# Designing a minibinder against an ASCH domain

The site on this ASCH domain-containing protein, from a marine sediment metagenome, poses a mixed chemical problem. Strand backbone offers hydrogen bonds, nonpolar side chains invite burial, and charged groups lie close by. A binder must cover the greasy surface without stranding polar atoms that give up their water.

Target sequence: MCATAFSVSPILRLKRSSQSGNKVMTAAWQTVYSQNQAYAWIFGSGRIDLTNMAAGDSIEIRVSSRQIAGGAYAIEDMMDYDDAQPTNKQKVTIGSFIDTFGVIVEMRQTAVAVALLTLYCEFSDAIR

Starting binder, 63 residues: GEYELEFTHKGREYLLIYDDDERTAKIKSDGEEWDFKVFRFFVDKEEQLERIKNAFIILYLEQ

In silico complex, binder last:
Amino acid sequence: MCATAFSVSPILRLKRSSQSGNKVMTAAWQTVYSQNQAYAWIFGSGRIDLTNMAAGDSIEIRVSSRQIAGGAYAIEDMMDYDDAQPTNKQKVTIGSFIDTFGVIVEMRQTAVAVALLTLYCEFSDAIR
Amino acid sequence: GEYELEFTHKGREYLLIYDDDERTAKIKSDGEEWDFKVFRFFVDKEEQLERIKNAFIILYLEQ
């Protein structure tokens, strides 16, 4: 209830990253978002729209982060999706990373029904 | 398994239901529902739920 001064964090404004947009898939891992800083920052969110997938398409997404400035990245999770996605579950949400020193989101298309897909990706972060 | 988190944002109550096996989330509030896929980043399910909540607030409630 009361916002005591002793728990107040710096005011940070999350904003859409300019790295958001339509991404053309390839068979090789491609970076769709990459941000790192020498200071701890906030990766706010990611949303990847799988609406364009059809029967015979396969997409892989992996997310890596690091908790030490200049340190090695570790894969946090990797997911794969096949075929047309259910209409009510076509969006993938990437959860936030508080106090991170780097986040990389990579994608590739591992099966092609008709043509390599273009998928919309949206990211937000707070960088000082 | 399924994990739940109740939270309030700007006076509105929400229920987040996270399915760890399917890597999906559903959020319910006042007859509205949001349903989406999520990544599984954390073994600690309380932390996992908190990070999904934060992303939901950013993506669907704050613009």
């Amino acid at each position: 209830m009361c916002a005591t001064a002793f728990s107040v964090s710096p005011i940070l404004r999350l904003k859409r990253s300019s790295q958001s947009g339509n991404k053309v898939m390839t068979a090789a891992w491609q970076t769709v978002y990459s941000q790192n800083q020498a200071y701890a920052w906030i990766f706010g969110s990611g949303r990847i729209d799988l609406t364009n997938m059809a029967a015979g398409d396969s997409i892989e997404i992996r997310v890596s982060s690091r908790q030490i400035a200049g340190g090695a990245y570790a894969i946090e999770d990797m997911m794969d999706y096949d075929d047309a996605q259910p209409t009510n579950k076509q969006k993938v949400t990437i959860g936030s990373f508080i106090d991170t020193f780097g986040v990389i989101v990579e994608m590739r298309q591992t099966a092609v029904a008709v043509a390599l897909l273009t998928l919309y990706c949206e990211f937000s972060d707070a960088i000082r | 398994g399924e994990y739940e988190l109740e939270f309030t944002h700007k006076g509105r109550e929400y229920l987040l239901i996270y399915d760890d096996d399917e890597r999906t989330a559903k959020i319910k509030s006042d007859g509205e529902e949001w349903d989406f896929k999520v990544f599984r980043f954390f073994v600690d399910k309380e932390e996992q739920l908190e990070r999904i909540k934060n992303a939901f607030i950013i993506l669907y409630l704050e613009q």

All structures and binding outcomes here are computed, with no affinity measurements behind them.

Initially, the binder's fourth strand pairs with the target's backbone at Lys91 and Thr93. The following binder loop meets target Glu76, Asp77 and Phe97, while the binder helix lies against target Gly44, Ser45 and Arg47. Each variant is built on and compared with the template, the best design so far. All substitutions are in the binder.

## Variant 1

With p.Phe39Arg/p.Phe41Met, predicted affinity decreases. Binder Phe39, on strand 4, sits among target Ile61, Val63, Met79, Val92 and Ile94, and Phe41, in the next loop, reaches target Phe97. The variant has no reliable docked structure. Burying a charge is probably costly, but either substitution could be responsible.

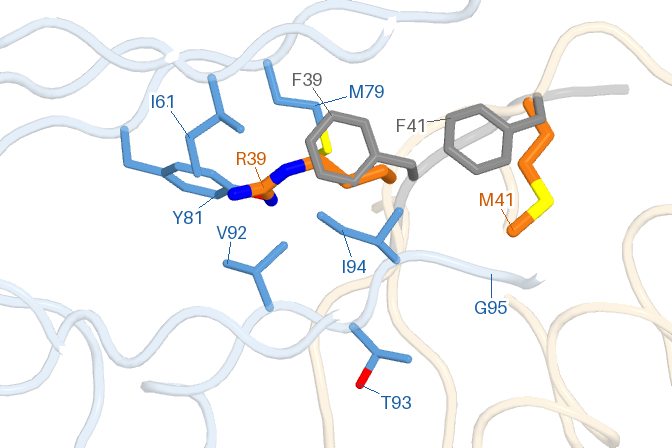
Substitutions p.Phe39Arg/p.Phe41Met overlaid on the template's pose near target Ile61, Val92 and Ile94, with old side chains gray, new ones orange and target residues blue. The close-ups each come from a single predicted structure, whose polar contacts are dashed; the discussion ignores those that don't recur across predictions.

## Variant 2

The pair p.Lys37Gln/p.Leu59Asn is predicted to bind better and becomes the template. On binder strand 4, Gln37 loses lysine's contact with target Leu50 but keeps its hydrogen bonds to target Gln85, Lys89, Lys91 and Thr93. In the binder helix, Leu59 only rested against target Ser45 and Arg47, whereas Asn59 hydrogen-bonds with Ser45, Gly46 and Arg47. An amide plausibly suits this polar patch, though the two contributions cannot be separated.

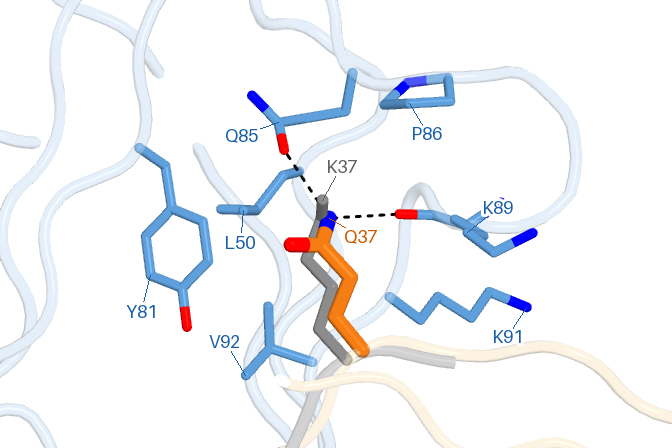
Substitution p.Lys37Gln beside target Tyr81, Gln85 and Lys89.

## Variant 3

Introducing p.Phe42Tyr/p.Arg51Thr is expected to hurt greatly. Binder loop residue Phe42 touches target Asp77, and helical Arg51 lies along target Gly95, Ser96 and Phe97. No dependable pose emerges. Short, branched threonine may cover less surface and disfavor the helix, but tyrosine's added hydroxyl could also matter.

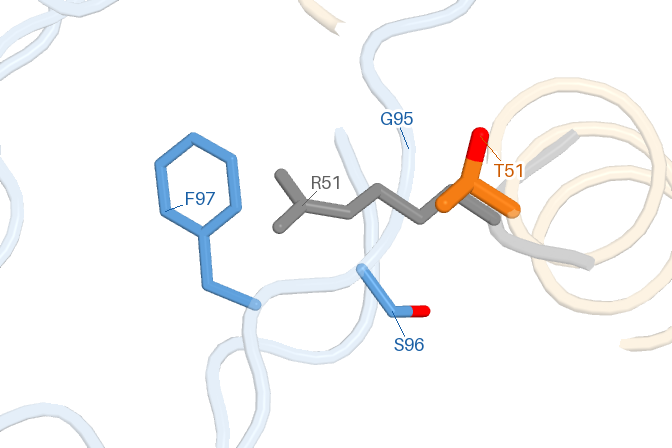
Substitution p.Arg51Thr near target Gly95, Ser96 and Phe97.

## Variant 4

For p.Gln37Ile/p.Ala55Leu, predicted affinity decreases sharply. Isoleucine cannot reproduce the side-chain hydrogen bonding of binder Gln37 near target Gln85, and leucine adds bulk where helical Ala55 meets target Ser45. Both are plausible liabilities, but the placement is too uncertain to show new contacts.

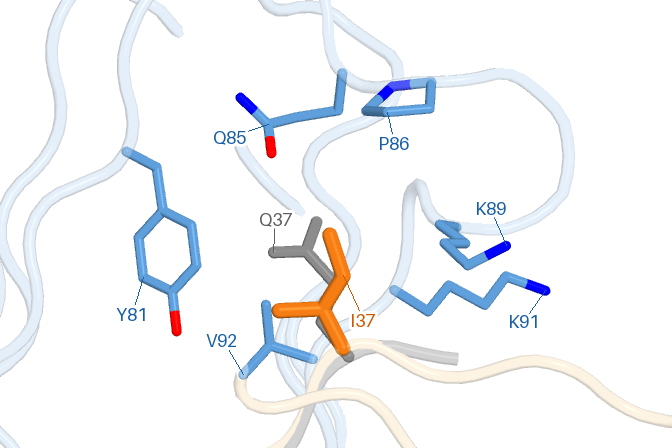
Substitution p.Gln37Ile overlaid on the template's pose near target Tyr81, Gln85 and Lys89.

## Variant 5

On its own, p.Gln37Arg is predicted to bind worse. Binder Arg37 preserves the strand pairing and the bond to target Gln85 but loses the hydrogen bond to the backbone of target Lys89. Binder Arg23 and Arg40 also each lose a contact. The shorter amide seems to fit this polar niche more precisely.

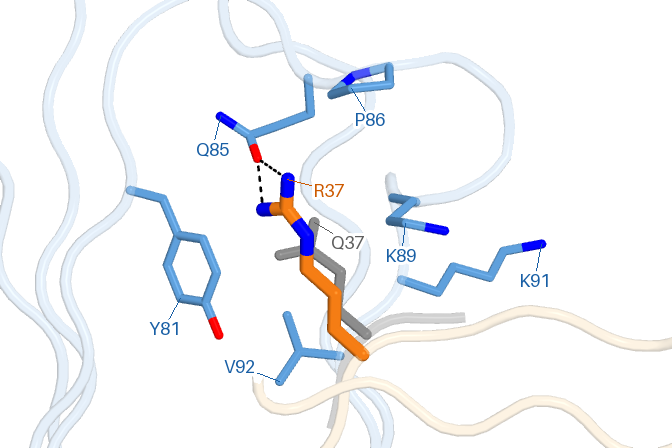
Substitution p.Gln37Arg beside target Tyr81, Gln85 and Lys89.

## Variant 6

With p.Phe39Leu, predicted affinity increases greatly, and the variant becomes the template. Binder Leu39 retains phenylalanine's contacts with target Ile61, Val63, Asp77, Met79 and Ile94, trades Met78 for Val92, and adds a backbone hydrogen bond with Gly95. Binder Arg23 also regains a salt bridge to target Asp77 that lapsed in variant 2. Replacing the rigid ring may let the strand settle closer while still filling the hydrophobic pocket.

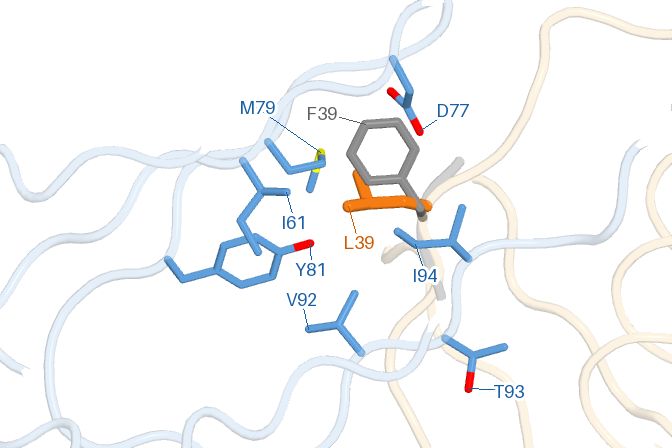
Substitution p.Phe39Leu among target Ile61, Met79, Val92 and Ile94.

## Variant 7

The combination p.Leu39Gln/p.Phe41Trp is predicted to bind much worse, with no trustworthy pose. Glutamine brings an amide to binder Leu39's largely nonpolar pocket. Tryptophan enlarges binder Phe41, already surrounded by target Phe43, Val63, Ile94 and Phe97. Unsatisfied polar groups, crowding or both could explain the result.

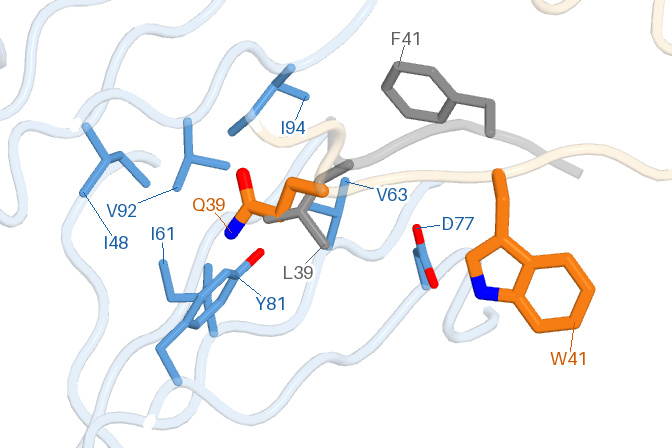
Substitutions p.Leu39Gln/p.Phe41Trp overlaid on the template's pose near target Ile61, Val63 and Ile94.

## Variant 8

Together, p.Thr24Val/p.Ala55Met are expected to hurt severely, and the complex cannot be modelled with confidence. Valine removes the hydroxyl from binder Thr24, which touches target Lys89 from strand 3. Binder Ala55 sits against target Ser45 and Gly95. As in variant 4, a larger residue there may push the helix away, though neither variant isolates that effect.

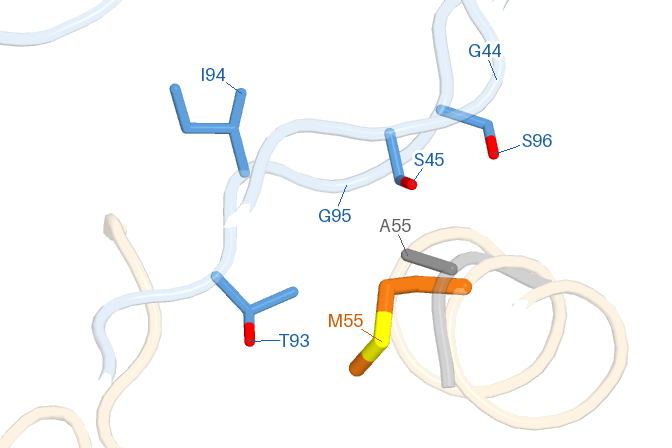
Substitution p.Ala55Met near target Gly44, Ser45 and Gly95.

## Variant 9

Predicted affinity decreases steeply with p.Arg23Glu/p.Phe36Met. On binder strand 3, Glu23 still touches target Met79 but forfeits the salt bridge to Asp77. Binder Met36 contacts target Thr93, as phenylalanine did. The binder shifts, and its Leu39 loses target Ile61, Val63 and Val92. Repulsion between carboxylates is a likely cause, although Met36 may contribute.

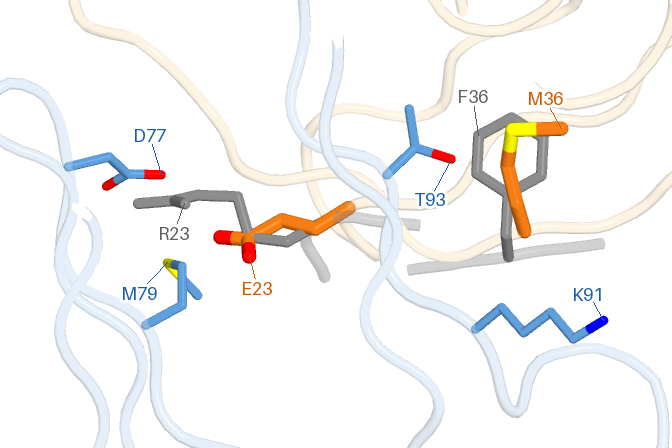
Substitutions p.Arg23Glu/p.Phe36Met near target Asp77, Met79 and Thr93.

## Variant 10

The variant p.Leu39Val/p.Phe41His is predicted to bind far worse and has no reliable placement. Valine may be too short to fill binder Leu39's pocket around target Ile61 and Val63, while histidine brings polarity to the neighboring hydrophobic site. Their separate costs are unresolved.

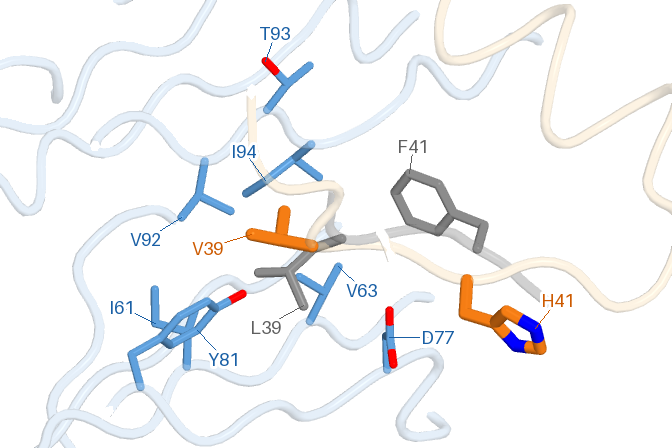
Substitutions p.Leu39Val/p.Phe41His overlaid on the template's pose near target Ile61, Val63 and Val92.

## Variant 11

Alone, p.Phe41Gly is expected to hurt greatly. Binder Phe41 contacts target Phe43, Val63, Ser65, Glu76 and the stretch from Ile94 to Phe97; glycine merely grazes Glu76. Binder Leu39 also loses target Val63 and its backbone bond with Gly95. The ring apparently both fills its own site and steadies the adjacent strand.

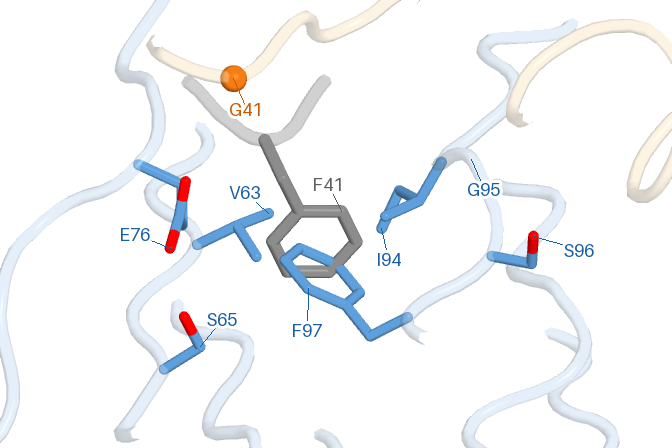
Substitution p.Phe41Gly near target Val63, Glu76, Ile94 and Phe97.

## Variant 12

With p.Asp35Ser/p.Arg40Ala, the design is predicted to bind worse. On binder strand 4, Ser35 still touches target Lys89 but loses aspartate's salt bridge to it and the contact with Asn88. In the binder loop, Ala40 keeps a backbone hydrogen bond to target Asp77 without arginine's packing. Binder Phe41 loses target Phe43, Ser65 and Ile94, suggesting that these flanking residues help seat it.

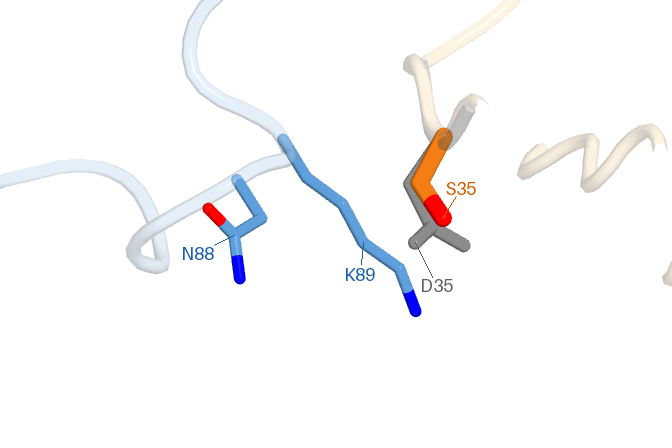
Substitution p.Asp35Ser beside target Asn88 and Lys89.

## Variant 13

Predicted affinity increases with p.Lys26Ser/p.Phe42Arg, which becomes the template. Binder position 26, on strand 3, has no persistent target contact before or after. Binder Arg42 keeps phenylalanine's backbone bond to target Glu76, packs against that residue, and adds hydrogen bonds to the backbone of Ile75 and Glu76. These bonds plausibly explain the gain, though an indirect effect of Ser26 remains possible. The gain comes despite losing the salt bridge from binder Asp35 to target Lys89.

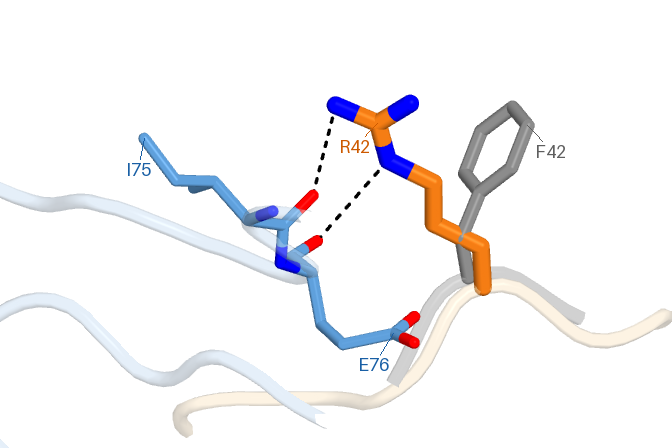
Substitution p.Phe42Arg beside target Ile75 and Glu76.

## Variant 14

The single substitution p.Phe41His is expected to hurt. Binder His41 hydrogen-bonds to the backbone of target Gly95, but of phenylalanine's packing partners it keeps only Gly95 and Phe97. Binder Leu39 again loses target Val63 and its bond with Gly95. The new polar interaction seems insufficient to repay the lost burial.

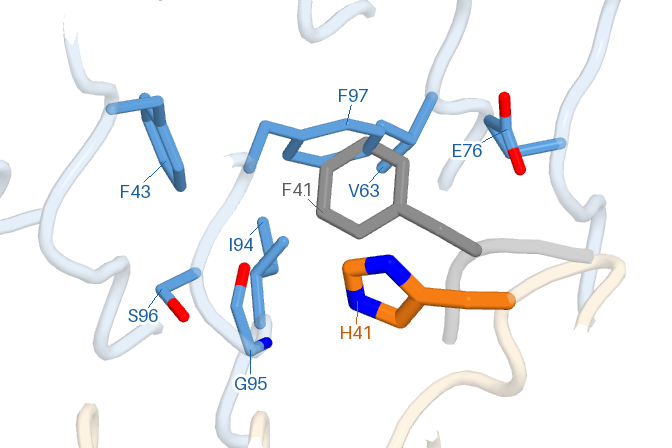
Substitution p.Phe41His near target Val63, Gly95 and Phe97.

## Variant 15

For p.Phe41Gly/p.Asn59Gln, predicted affinity decreases. Binder Gly41 again vacates the ring's site, only brushing target Glu76. Binder Gln59 hydrogen-bonds to target Ser45 and Arg47 but loses asparagine's bond to Gly46. The missing ring probably dominates. The decline is milder than in variant 11, but the templates differ, so glutamine cannot be credited.

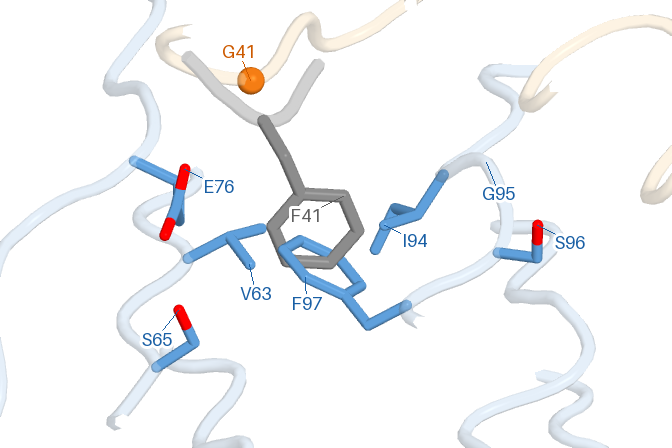
Substitution p.Phe41Gly near target Val63, Ser65, Glu76 and Phe97.

## Variant 16

With p.Leu39Met, predicted affinity is essentially unchanged, and the template keeps leucine. Binder Met39 preserves both backbone bonds, with target Thr93 and Gly95, and most of the packing, exchanging target Ile94 for Met78. The pocket appears to accept either flexible, nonpolar side chain of this size.

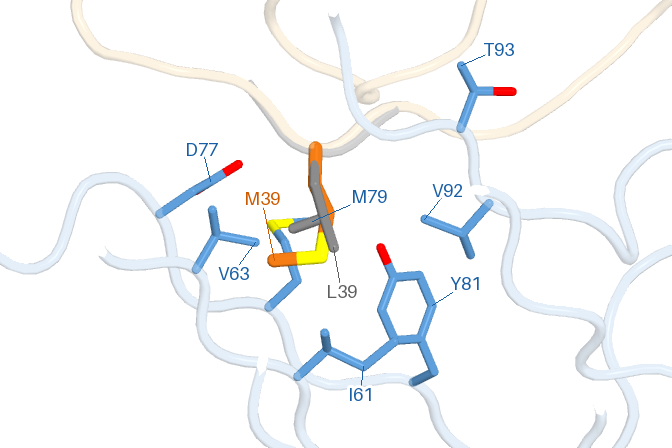
Substitution p.Leu39Met among target Ile61, Val63, Met79 and Val92.

## Variant 17

The pair p.Phe41Leu/p.Ile58Val is predicted to bind worse. Of the ring's partners, binder Leu41 retains only target Gly95 and Phe97. In the binder helix, Val58 keeps target Ser45 but loses isoleucine's contacts with Phe6, Leu14 and Gly44. Both substitutions remain nonpolar, so reduced reach at one or both sites is the likely problem.

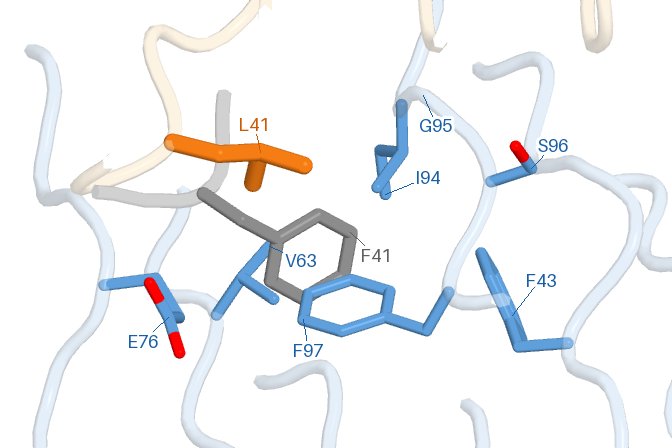
Substitution p.Phe41Leu near target Phe43, Gly95 and Phe97.

## Variant 18

Predicted affinity decreases dramatically with p.Glu50Arg/p.Asn59His. Binder helix position 50 has no lasting target contact in either form. Binder His59 keeps asparagine's hydrogen bonds and additionally reaches target Glu122 and Phe123. However, binder Leu39 loses its bond with target Gly95, and binder Phe41 loses target Ser65 and Ser96. The larger ring might disturb the central interface, but the contacts do not fully explain so large a decline.

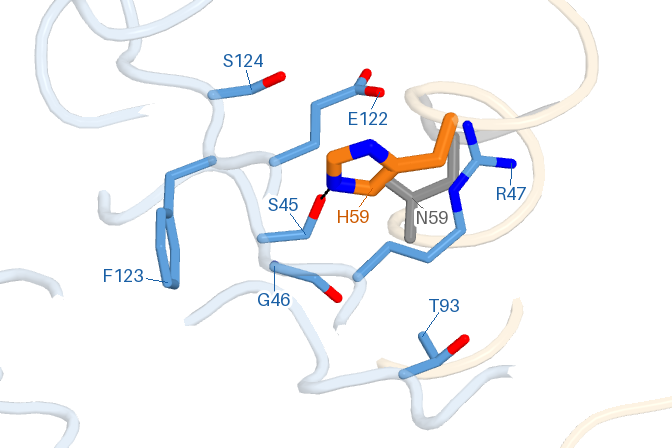
Substitution p.Asn59His near target Ser45, Arg47, Glu122 and Phe123.

## What this target wants

The best design is variant 13, carrying p.Lys26Ser/p.Lys37Gln/p.Phe39Leu/p.Phe42Arg/p.Leu59Asn. It is predicted to bind far better than the starting design, with a confidently modelled interface.

Final binder: GEYELEFTHKGREYLLIYDDDERTASIKSDGEEWDFQVLRFRVDKEEQLERIKNAFIINYLEQ

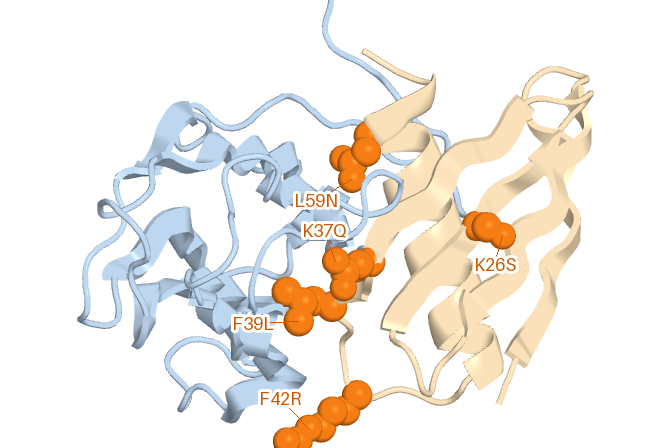
The final complex, with the target pale blue, the binder pale orange and side chains that differ from the start as orange spheres.

The predictions favor a binder strand paired with target Lys91, Thr93 and Gly95 and anchored by two hydrophobic residues. Binder position 39 suits leucine or methionine, with leucine strongly preferred over phenylalanine. Position 41 suits phenylalanine, which reaches target surface that glycine, histidine and leucine miss.

Around these anchors, the predictions favor polar groups with nearby partners. Binder Gln37 meets target Gln85 and Lys89, binder Arg23 and Arg42 face target Asp77 and Glu76, and binder Asn59 bonds along target Ser45 to Arg47. The binder helix appears to need a small residue at 55 and isoleucine's reach at 58.

The predictions argue against removing the ring at binder position 41 or placing arginine at 37. Evidence from paired substitutions also cautions against polar residues at 39, an acid at 23 and bulk at 55. Additional peripheral contacts are not expected to help if the two anchors lose their fit.